# Shaping a minibinder against FlgN

Target, the FlgN protein from Selenomonas: MWQDFANTLNELNKTYKTLIELGKKKHQALVLVDMKTVEALLPQEEKLTATIAQLEKNRQNVLLKVAATSEKLGPDSKMTDILKLAPAGKTQELLQKLYTMLQATVQEARELSENNAVLIRAAMSAAAYHLNRIGGATVEPAYGKGGEVVSHRKNFDYNA

Starting minibinder, 64 residues: MSESERKARMEELLREIQRKGATFEERLALFKELKEVAAEGEKSSSDAIFLLMAMLAELKAYQA

Here is the predicted structure of the unmutated complex.
Amino acid sequence: MWQDFANTLNELNKTYKTLIELGKKKHQALVLVDMKTVEALLPQEEKLTATIAQLEKNRQNVLLKVAATSEKLGPDSKMTDILKLAPAGKTQELLQKLYTMLQATVQEARELSENNAVLIRAAMSAAAYHLNRIGGATVEPAYGKGGEVVSHRKNFDYNA
Amino acid sequence: MSESERKARMEELLREIQRKGATFEERLALFKELKEVAAEGEKSSSDAIFLLMAMLAELKAYQA
């Protein structure tokens, strides 16, 4: 039970660190507008996020098992409360260290992801501006959903 | 359509937009379909990247 928890936290840390390295490569590629590299990184990023989702599910299952063995815990108990129930000594120290490391690692991954999202949106805005300028020289009527190819290029916008 | 099938469709559409023989009107029709497929799913960074790449391909073709 506690061994599986430590293993899960360790794997989460490792996987998030790999995701951060990928995100740094993605950030650099976005700055250079190297979209071939950005595209090549997408399937790797998808694999890592799928792995993280499975590891998070495993973590939640372990938390539920721990909560079920304690009258003082419920399904919404916080990690800090559950960690206090770990065997005192080396096990509890390891779990606390892994959890503290994970919190920092996840925050770093989140910040990097947000920075990359800002770059993507800025690039899309710039591209849309230039397409609308080109489309302003081509006046096409807006047309509803009917299967015909119609675009009002002045209003070309994507809301990601 | 499953999420993996939706993503595969978006990738296919991007490839067609980037095809060297595609005309402006073909790219426009493909881009409209790409937007519709993106709207069918949850917003994601990969969808945004595909849309950005399609926009850049159209700009590049126009400037040629």
């Amino acid at each position: 039970m506690w061994q599986d928890f430590a293993n899960t936290l360790n794997e989460l840390n490792k996987t998030y660190k790999t995701l951060i390295e990928l995100g740094k490569k993605k950030h650099q590629a976005l700055v250079l507008v190297d979209m071939k590299t950005v595209e090549a990184l997408l399937p790797q990023e998808e694999k890592l996020t799928a792995t993280i989702a499975q590891l998070e599910k495993n973590r939640q299952n372990v938390l539920l098992k721990v909560a079920a063995t304690s009258e003082k815990l419920g399904p919404d108990s916080k990690m800090t409360d559950i960690l206090k129930l770990a065997p005192a000594g080396k096990t509890q120290e390891l779990l606390q260290k892994l959890y503290t490391m994970l919190q920092a690692t996840v925050q770093e991954a989140r910040e990097l992801s947000e920075n990359n999202a800002v770059l993507i949106r800025a690039a899309m805005s710039a591209a849309a501006y230039h397409l609308n300028r080109i489309g302003g020289a081509t006046v096409e009527p807006a047309y509803g959903k009917g299967g015909e190819v119609v675009s009002h290029r002045k209003n070309f916008d994507y809301n990601a | 359509m499953s999420e993996s099938e939706r993503k595969a469709r978006m990738e296919e559409l991007l490839r067609e937009i980037q095809r060297k023989g595609a005309t402006f009107e073909e790219r426009l029709a493909l881009f409209k379909e790409l937007k519709e497929v993106a709207a069918e799913g949850e917003k994601s960074s990969s969808d945004a990247i595909f849309l950005l790449m399609a926009m850049l391909a159209e700009l590049k073709a126009y400037q040629a």

The site on FlgN was a largely hydrophobic, helical surface, with Met35, Val38 and Leu42 forming one part and residues from Ile120 to Ile134 forming the other. The starting binder laid helix 3 along this surface, while Arg15 in its helix 1 formed a salt bridge with target Glu39.

All structures and outcomes here were computed, so a prediction settled each ranking and nothing was measured. Each mutant was made from the working design, the best one up to that point, and compared with it. Mutations were always in the binder and were carried forward only where stated.

## Helix 3 and its flanks

The first mutation was Ala48 to Glu in helix 3, where the alanine only grazed target Ile120 and Met124. The mutant was predicted to bind better and became the working design. Glu48 formed a salt bridge with target Arg121 and rested against Met124 and Tyr143, and the binder shifted its position. The longer side chain probably helped by reaching a complementary charge while its methylene groups covered nonpolar surface.

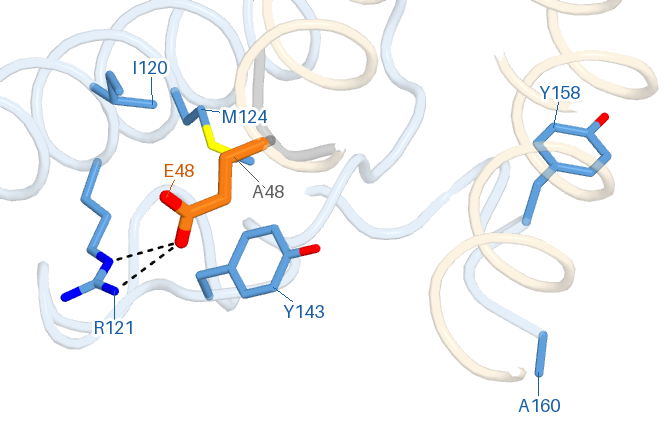
Ala48 to Glu near target Ile120, Arg121, Met124 and Tyr143, with the old side chain in gray, the new one in orange and target residues in blue. Dashes in these pictures mark polar contacts in a single prediction; the text counts only contacts that most of the models share.

Asp47 to Leu changed the adjacent residue, which made only glancing contact with target Tyr143. Predicted affinity fell sharply. The binder could no longer be placed with confidence, and so faint an original contact did not explain so large a loss.

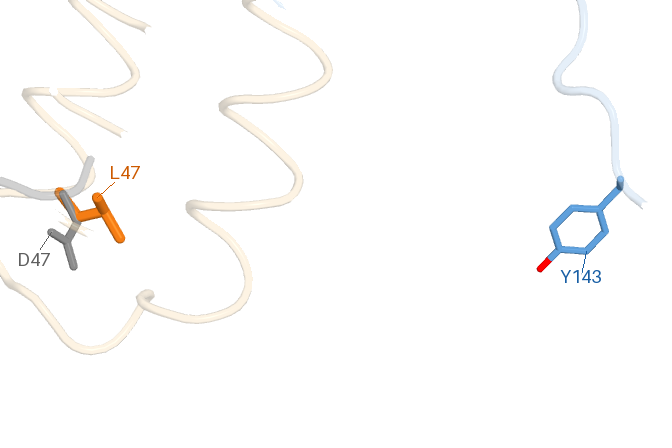
Asp47 to Leu beside target Tyr143.

A double mutant combined Glu48 to Phe with Tyr62 to Ile. Glu48 had paired with target Arg121, and Tyr62, at the far end of helix 3, had leaned on target Ile134. This mutant ranked far lower, with no reliable model of the complex. Losing the salt bridge may have contributed, but the effects of the two mutations could not be separated.

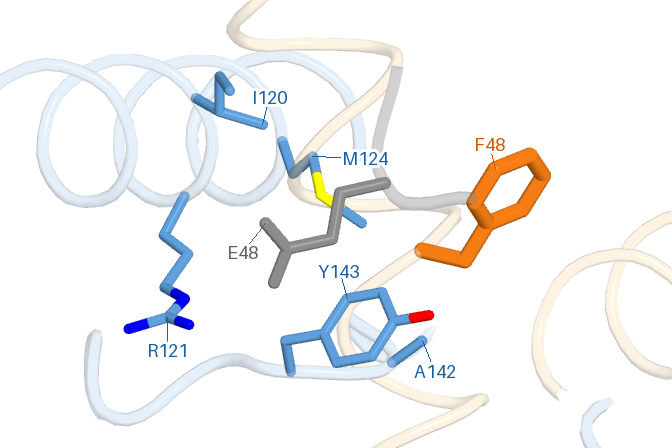
Glu48 to Phe, overlaid on the earlier design's pose, near target Arg121, Met124 and Tyr143.

Lys32 to Glu came together with Leu51 to Phe. Lys32, in helix 2, had no persistent partner on the target, whereas Leu51, in helix 3, lay against target Met124 and Tyr143. Predicted binding was greatly reduced, and the binder's position became uncertain. Crowding by the aromatic ring, the charge reversal, or both could have been responsible.

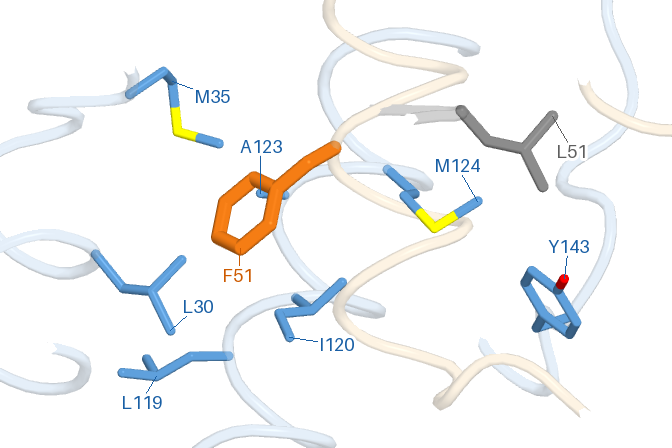
Leu51 to Phe, overlaid on the earlier design's pose, near target Ile120, Met124 and Tyr143.

Phe50 to Tyr added a hydroxyl to a helix 3 ring that touched target Leu42. Predicted affinity rose, and Tyr50 joined Glu48 in the working design. The ring still met Leu42, but helix 2 gained contacts with the target's C-terminal stretch: binder Phe24 with Arg153, and binder Phe31 and Lys32 with Phe156. Tyrosine may suit a partly exposed edge, although the local contact did not explain these distant gains.

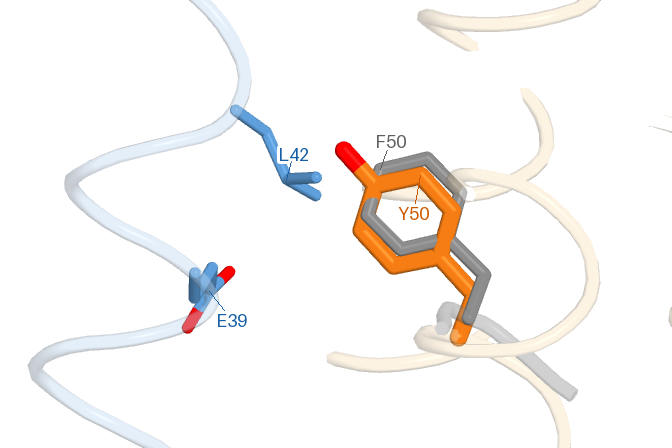
Phe50 to Tyr beside target Glu39 and Leu42.

Glu58 to Arg reversed the charge of a helix 3 residue resting on target Leu131. The mutant ranked lower. Arg58 still touched Leu131, but the binder moved, losing the salt bridge from its Arg15 to target Glu39 and the contact from its Phe24 to target Arg153. The cost therefore seemed to arise away from the mutated position.

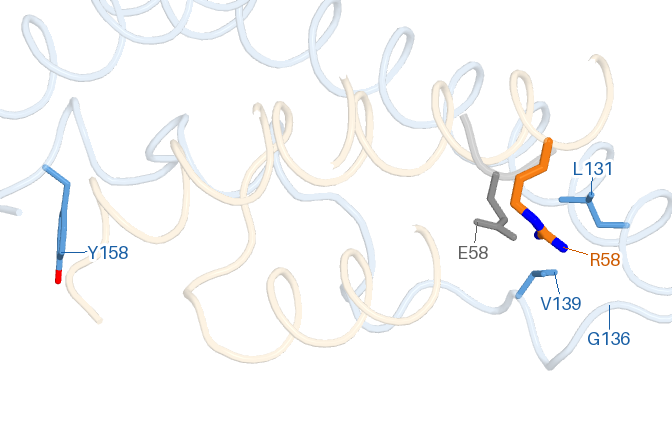
Glu58 to Arg near target Leu131, Val139 and Tyr158.

Leu56 to Val shortened a helix 3 side chain that contacted target Met35. This mutant was predicted to bind far worse and gave no dependable bound arrangement. Valine has less reach than leucine, and its branch next to the backbone is less favorable in a helix; either property might have mattered.

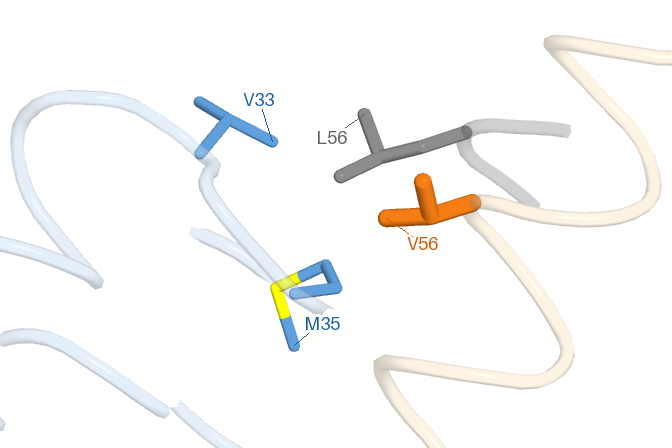
Leu56 to Val beside target Val33 and Met35.

Ile49 to Leu and Met55 to Val altered the hydrophobic face of helix 3 together. Ile49 had nestled among target Val38, Leu42 and Ile120, while Met55 had reached target Met124, Ala127, Ala128, Leu131 and Tyr158. Predicted affinity dropped steeply, leaving the complex poorly defined. Both replacements were nonpolar, which suggested that shape mattered at one or both positions.

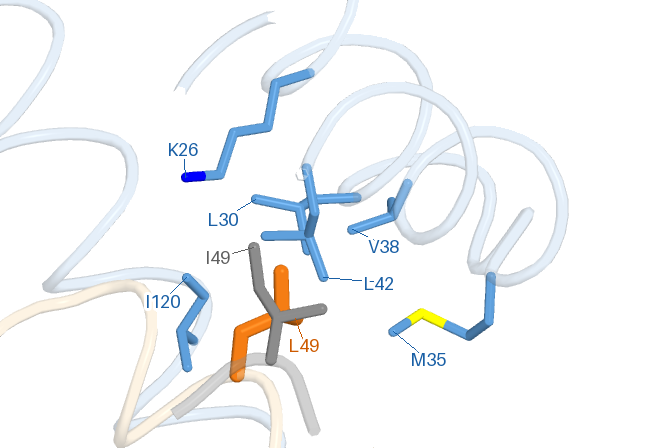
Ile49 to Leu among target Val38, Leu42 and Ile120.

## Helices 1 and 2, and the Met55 patch

In helix 1, Glu11 to Asn removed a negative charge that sat close to another, on target Glu39. The mutant ranked far lower. Asn11 only brushed Glu39, and the binder shifted, separating its Phe24 from target Arg153 and its Leu28 and Phe31 from target Phe156. Any relief of repulsion was apparently outweighed, though the contacts did not reveal why the binder moved.

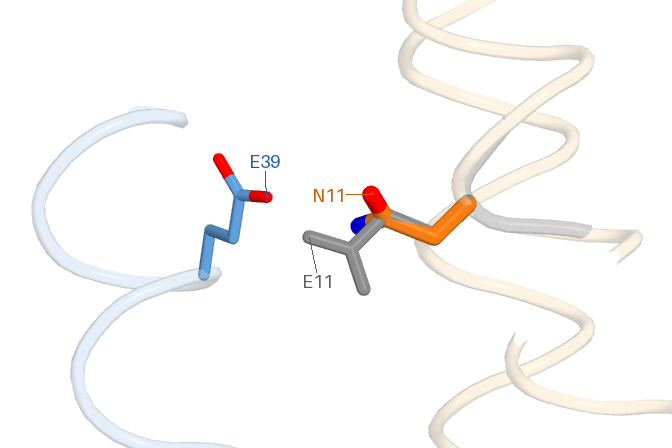
Glu11 to Asn beside target Glu39, with the old binder overlaid on the new pose.

Met55 to Trp changed the helix 3 residue that lay over target Ala127 and Ala128, between Met124 and Leu131. Predicted binding was much reduced, and no trustworthy placement emerged. Flexible methionine could probably follow this surface in a way that a large, rigid indole could not.

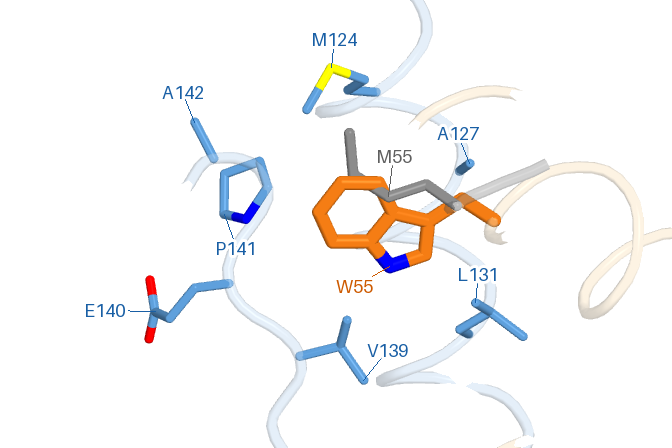
Met55 to Trp near target Met124, Ala127 and Leu131.

Lys35 to Tyr replaced a helix 2 residue that hydrogen-bonded to the backbone of target Asp157 and Ala160 and also lay against Ala160. Predicted affinity fell a long way. In a shifted complex, Tyr35 met target Tyr143, while binder Phe31 and Lys32 lost target Phe156, and Phe31 also lost Tyr158. The lysine's amino group may have helped hold the target's C-terminal stretch against helix 2.

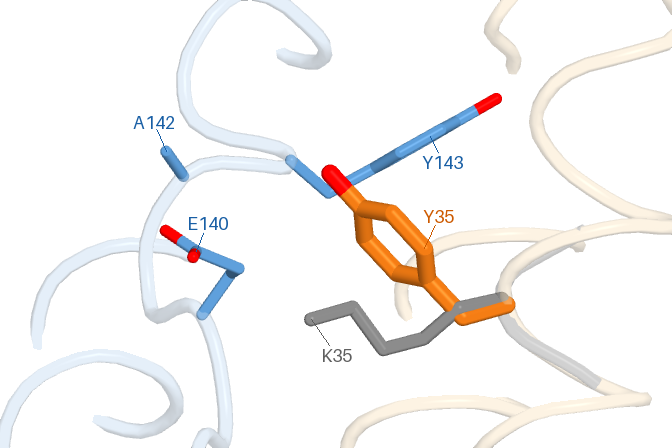
Lys35 to Tyr near target Glu140, Ala142 and Tyr143, with the old binder overlaid on the new pose.

Phe31 to Glu put a charge in place of the helix 2 ring that touched target Phe156 and Tyr158. The result was predicted to bind far worse. Glu31 formed a salt bridge with target Arg153, but binder Leu28, Lys35 and Glu48 lost their respective contacts with target Phe156, Asp157 and Met124. The new ion pair seemed a poor exchange for an aromatic cluster.

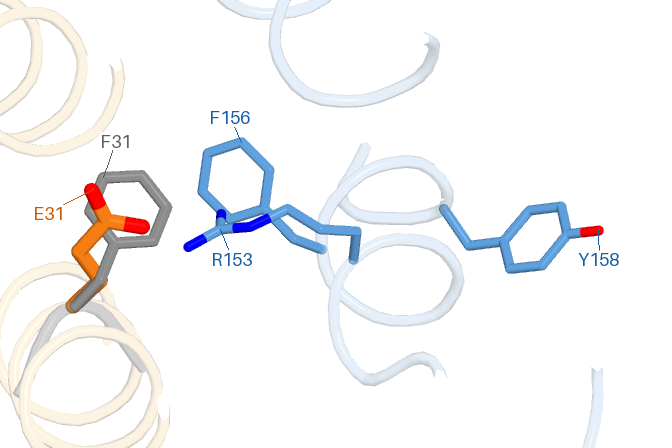
Phe31 to Glu near target Arg153, Phe156 and Tyr158.

Phe31 to Tyr added only a hydroxyl to that same ring beside target Phe156 and Tyr158. This mutant ranked lower. The binder repositioned with Tyr31 on target Val139, and its Phe24, Leu28 and Lys32 lost their contacts with target Arg153 or Phe156. Both replacements of Phe31 suggested that added polarity was unwelcome there.

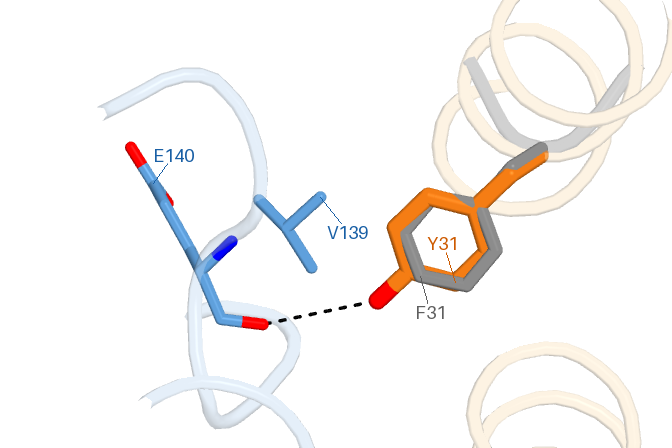
Phe31 to Tyr near target Val139 and Glu140, with the old binder overlaid on the new pose.

## The surface around target Met35

Leu52 to Met altered a central helix 3 residue seated against target Met35, Ala123 and Met124. Predicted binding was sharply reduced, and the binder had no convincing position. Since the two side chains are similar in size, leucine's branched shape may have been what fitted this spot.

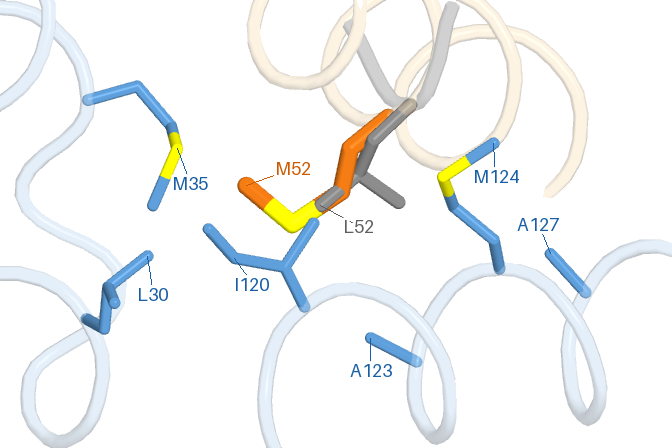
Leu52 to Met among target Met35, Ala123 and Met124.

Ile49 to Trp enlarged the side chain lying between target Val38, Leu42 and Ile120. The mutant ranked far below the working design. No reliable complex was obtained, plausibly because the indole was too big for the space that isoleucine had filled.

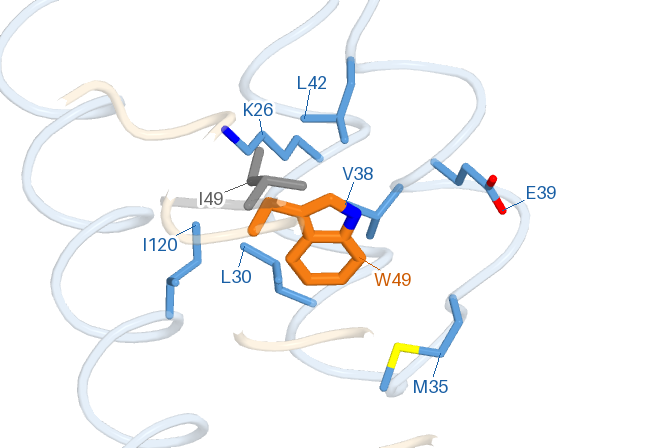
Ile49 to Trp among target Val38, Leu42 and Ile120.

One turn along helix 3, Met53 to Phe replaced a residue that lay across target Met35 and Glu39. Predicted affinity fell greatly, and the new contacts could not be established. A rigid ring may have been unable to bend around these neighbors as methionine could.

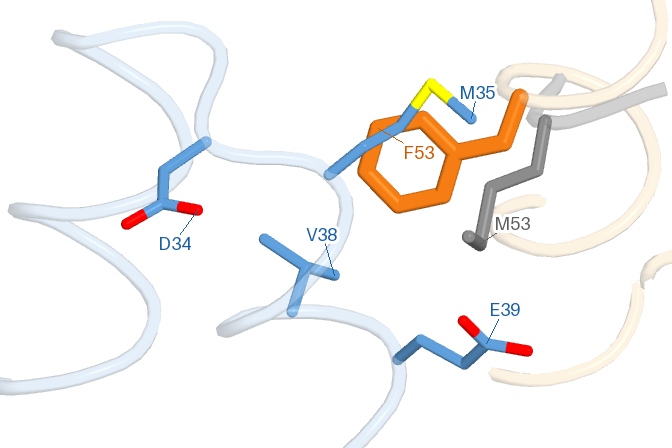
Met53 to Phe near target Met35, Val38 and Glu39.

## Contacts across helices 2 and 3

Lys35 to His returned to the helix 2 residue that bonded to the backbone of target Asp157 and Ala160. This mutant was predicted to bind much worse. His35 settled against target Tyr143 and Val149 as the binder shifted. Binder Phe31 traded target Phe156 and Tyr158 for Val139, and binder Lys43 reached target Tyr143 but approached the like charge of Arg121. Histidine, like tyrosine, apparently could not reproduce lysine's long, charged reach to the backbone.

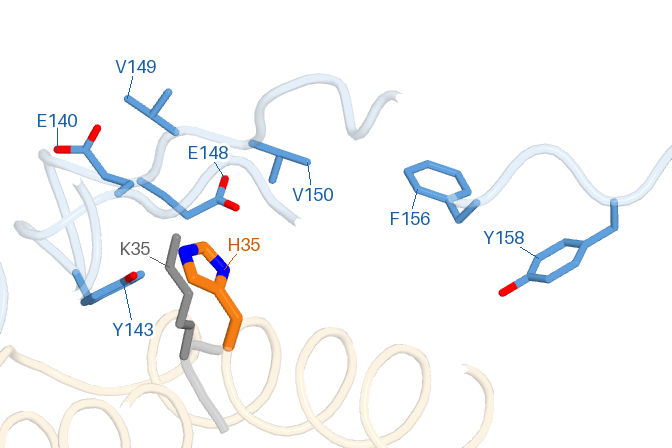
Lys35 to His near target Tyr143, Val149, Phe156 and Tyr158.

Phe24 to Trp was paired with Leu52 to Val. Phe24 had rested on target Arg153, and Leu52 on target Met35, Ala123 and Met124. The pair ranked far lower. Val52 kept the same partners, but Trp24 found no lasting contact, and the shifted binder lost the packing of its Leu28 and Phe31 against target Phe156. Either the bulkier ring or a looser fit by valine could have caused the loss.

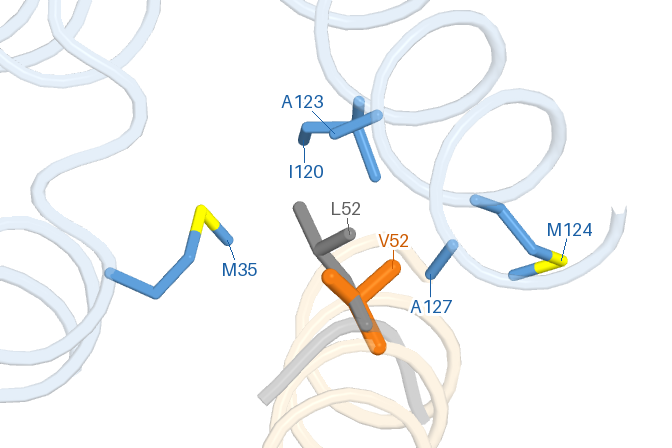
Leu52 to Val among target Met35, Ala123 and Met124.

Ser45 to Glu and Glu58 to Ile were made together in helix 3. Ser45 had hydrogen-bonded to target Lys26, and Glu58 had lain on target Leu131. Predicted binding improved, and both mutations entered the working design. Binder Glu45 formed a salt bridge with Lys26 and touched target Ile120, despite sitting near the target's own Glu45, while Ile58 stayed on Leu131.

A charged partner for lysine and a nonpolar partner for leucine were both plausible gains, but neither was tested alone. The binder also shifted, bringing its Phe24 onto target Ile134 and its Phe31 onto Leu131. Their earlier contacts with target Arg153 and Phe156 disappeared, so that arrangement of helix 2 was evidently replaceable.

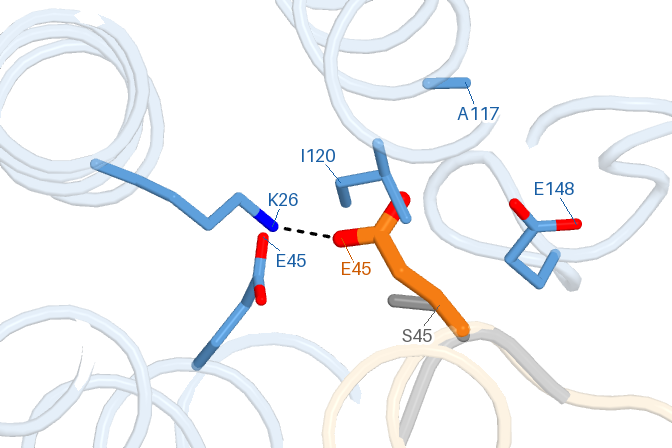
Ser45 to Glu near target Lys26, Glu45 and Ile120, with the old binder overlaid on the new pose.

## The interface as a whole

The highest-ranked design carried Ser45 to Glu, Ala48 to Glu, Phe50 to Tyr and Glu58 to Ile. It was predicted to bind far better than the starting design, and its interface was modelled with confidence.

Its sequence: MSESERKARMEELLREIQRKGATFEERLALFKELKEVAAEGEKSESDEIYLLMAMLAILKAYQA

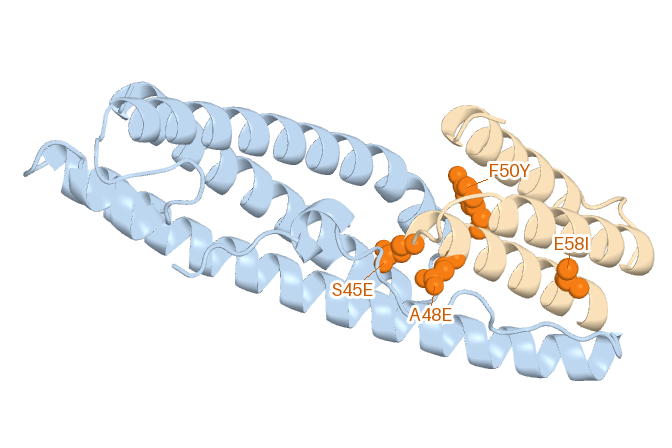
The whole final complex, with the target in pale blue, the binder in pale orange and the side chains that differ from the start as orange spheres.

The predictions favored a binder whose helix 3 presented a closely fitted nonpolar face. That meant isoleucine at 49 for target Val38, Leu42 and Ile120, leucine at 52 for target Met35, Ala123 and Met124, and flexible methionines at 53 and 55. Binder Ile58, Leu59 and Tyr62 extended this face over the target surface from Ala127 to Ile134, joined by the phenylalanines at 24 and 31 in helix 2.

Around that core, the predictions favored tyrosine at binder position 50, glutamate at 45 facing target Lys26, and arginine at 15 facing target Glu39. Glutamate also ranked above alanine at 48, although in the final complex it kept its packing on target Met124 without the salt bridge to Arg121.

The changes to avoid were large rings at binder positions 49, 53 and 55, methionine at 52, valine at 56, added polarity at 31, rings in place of Lys35, and arginine at 58. The predictions also favored keeping binder Glu11 and Asp47, even though their contacts gave little sign of their value.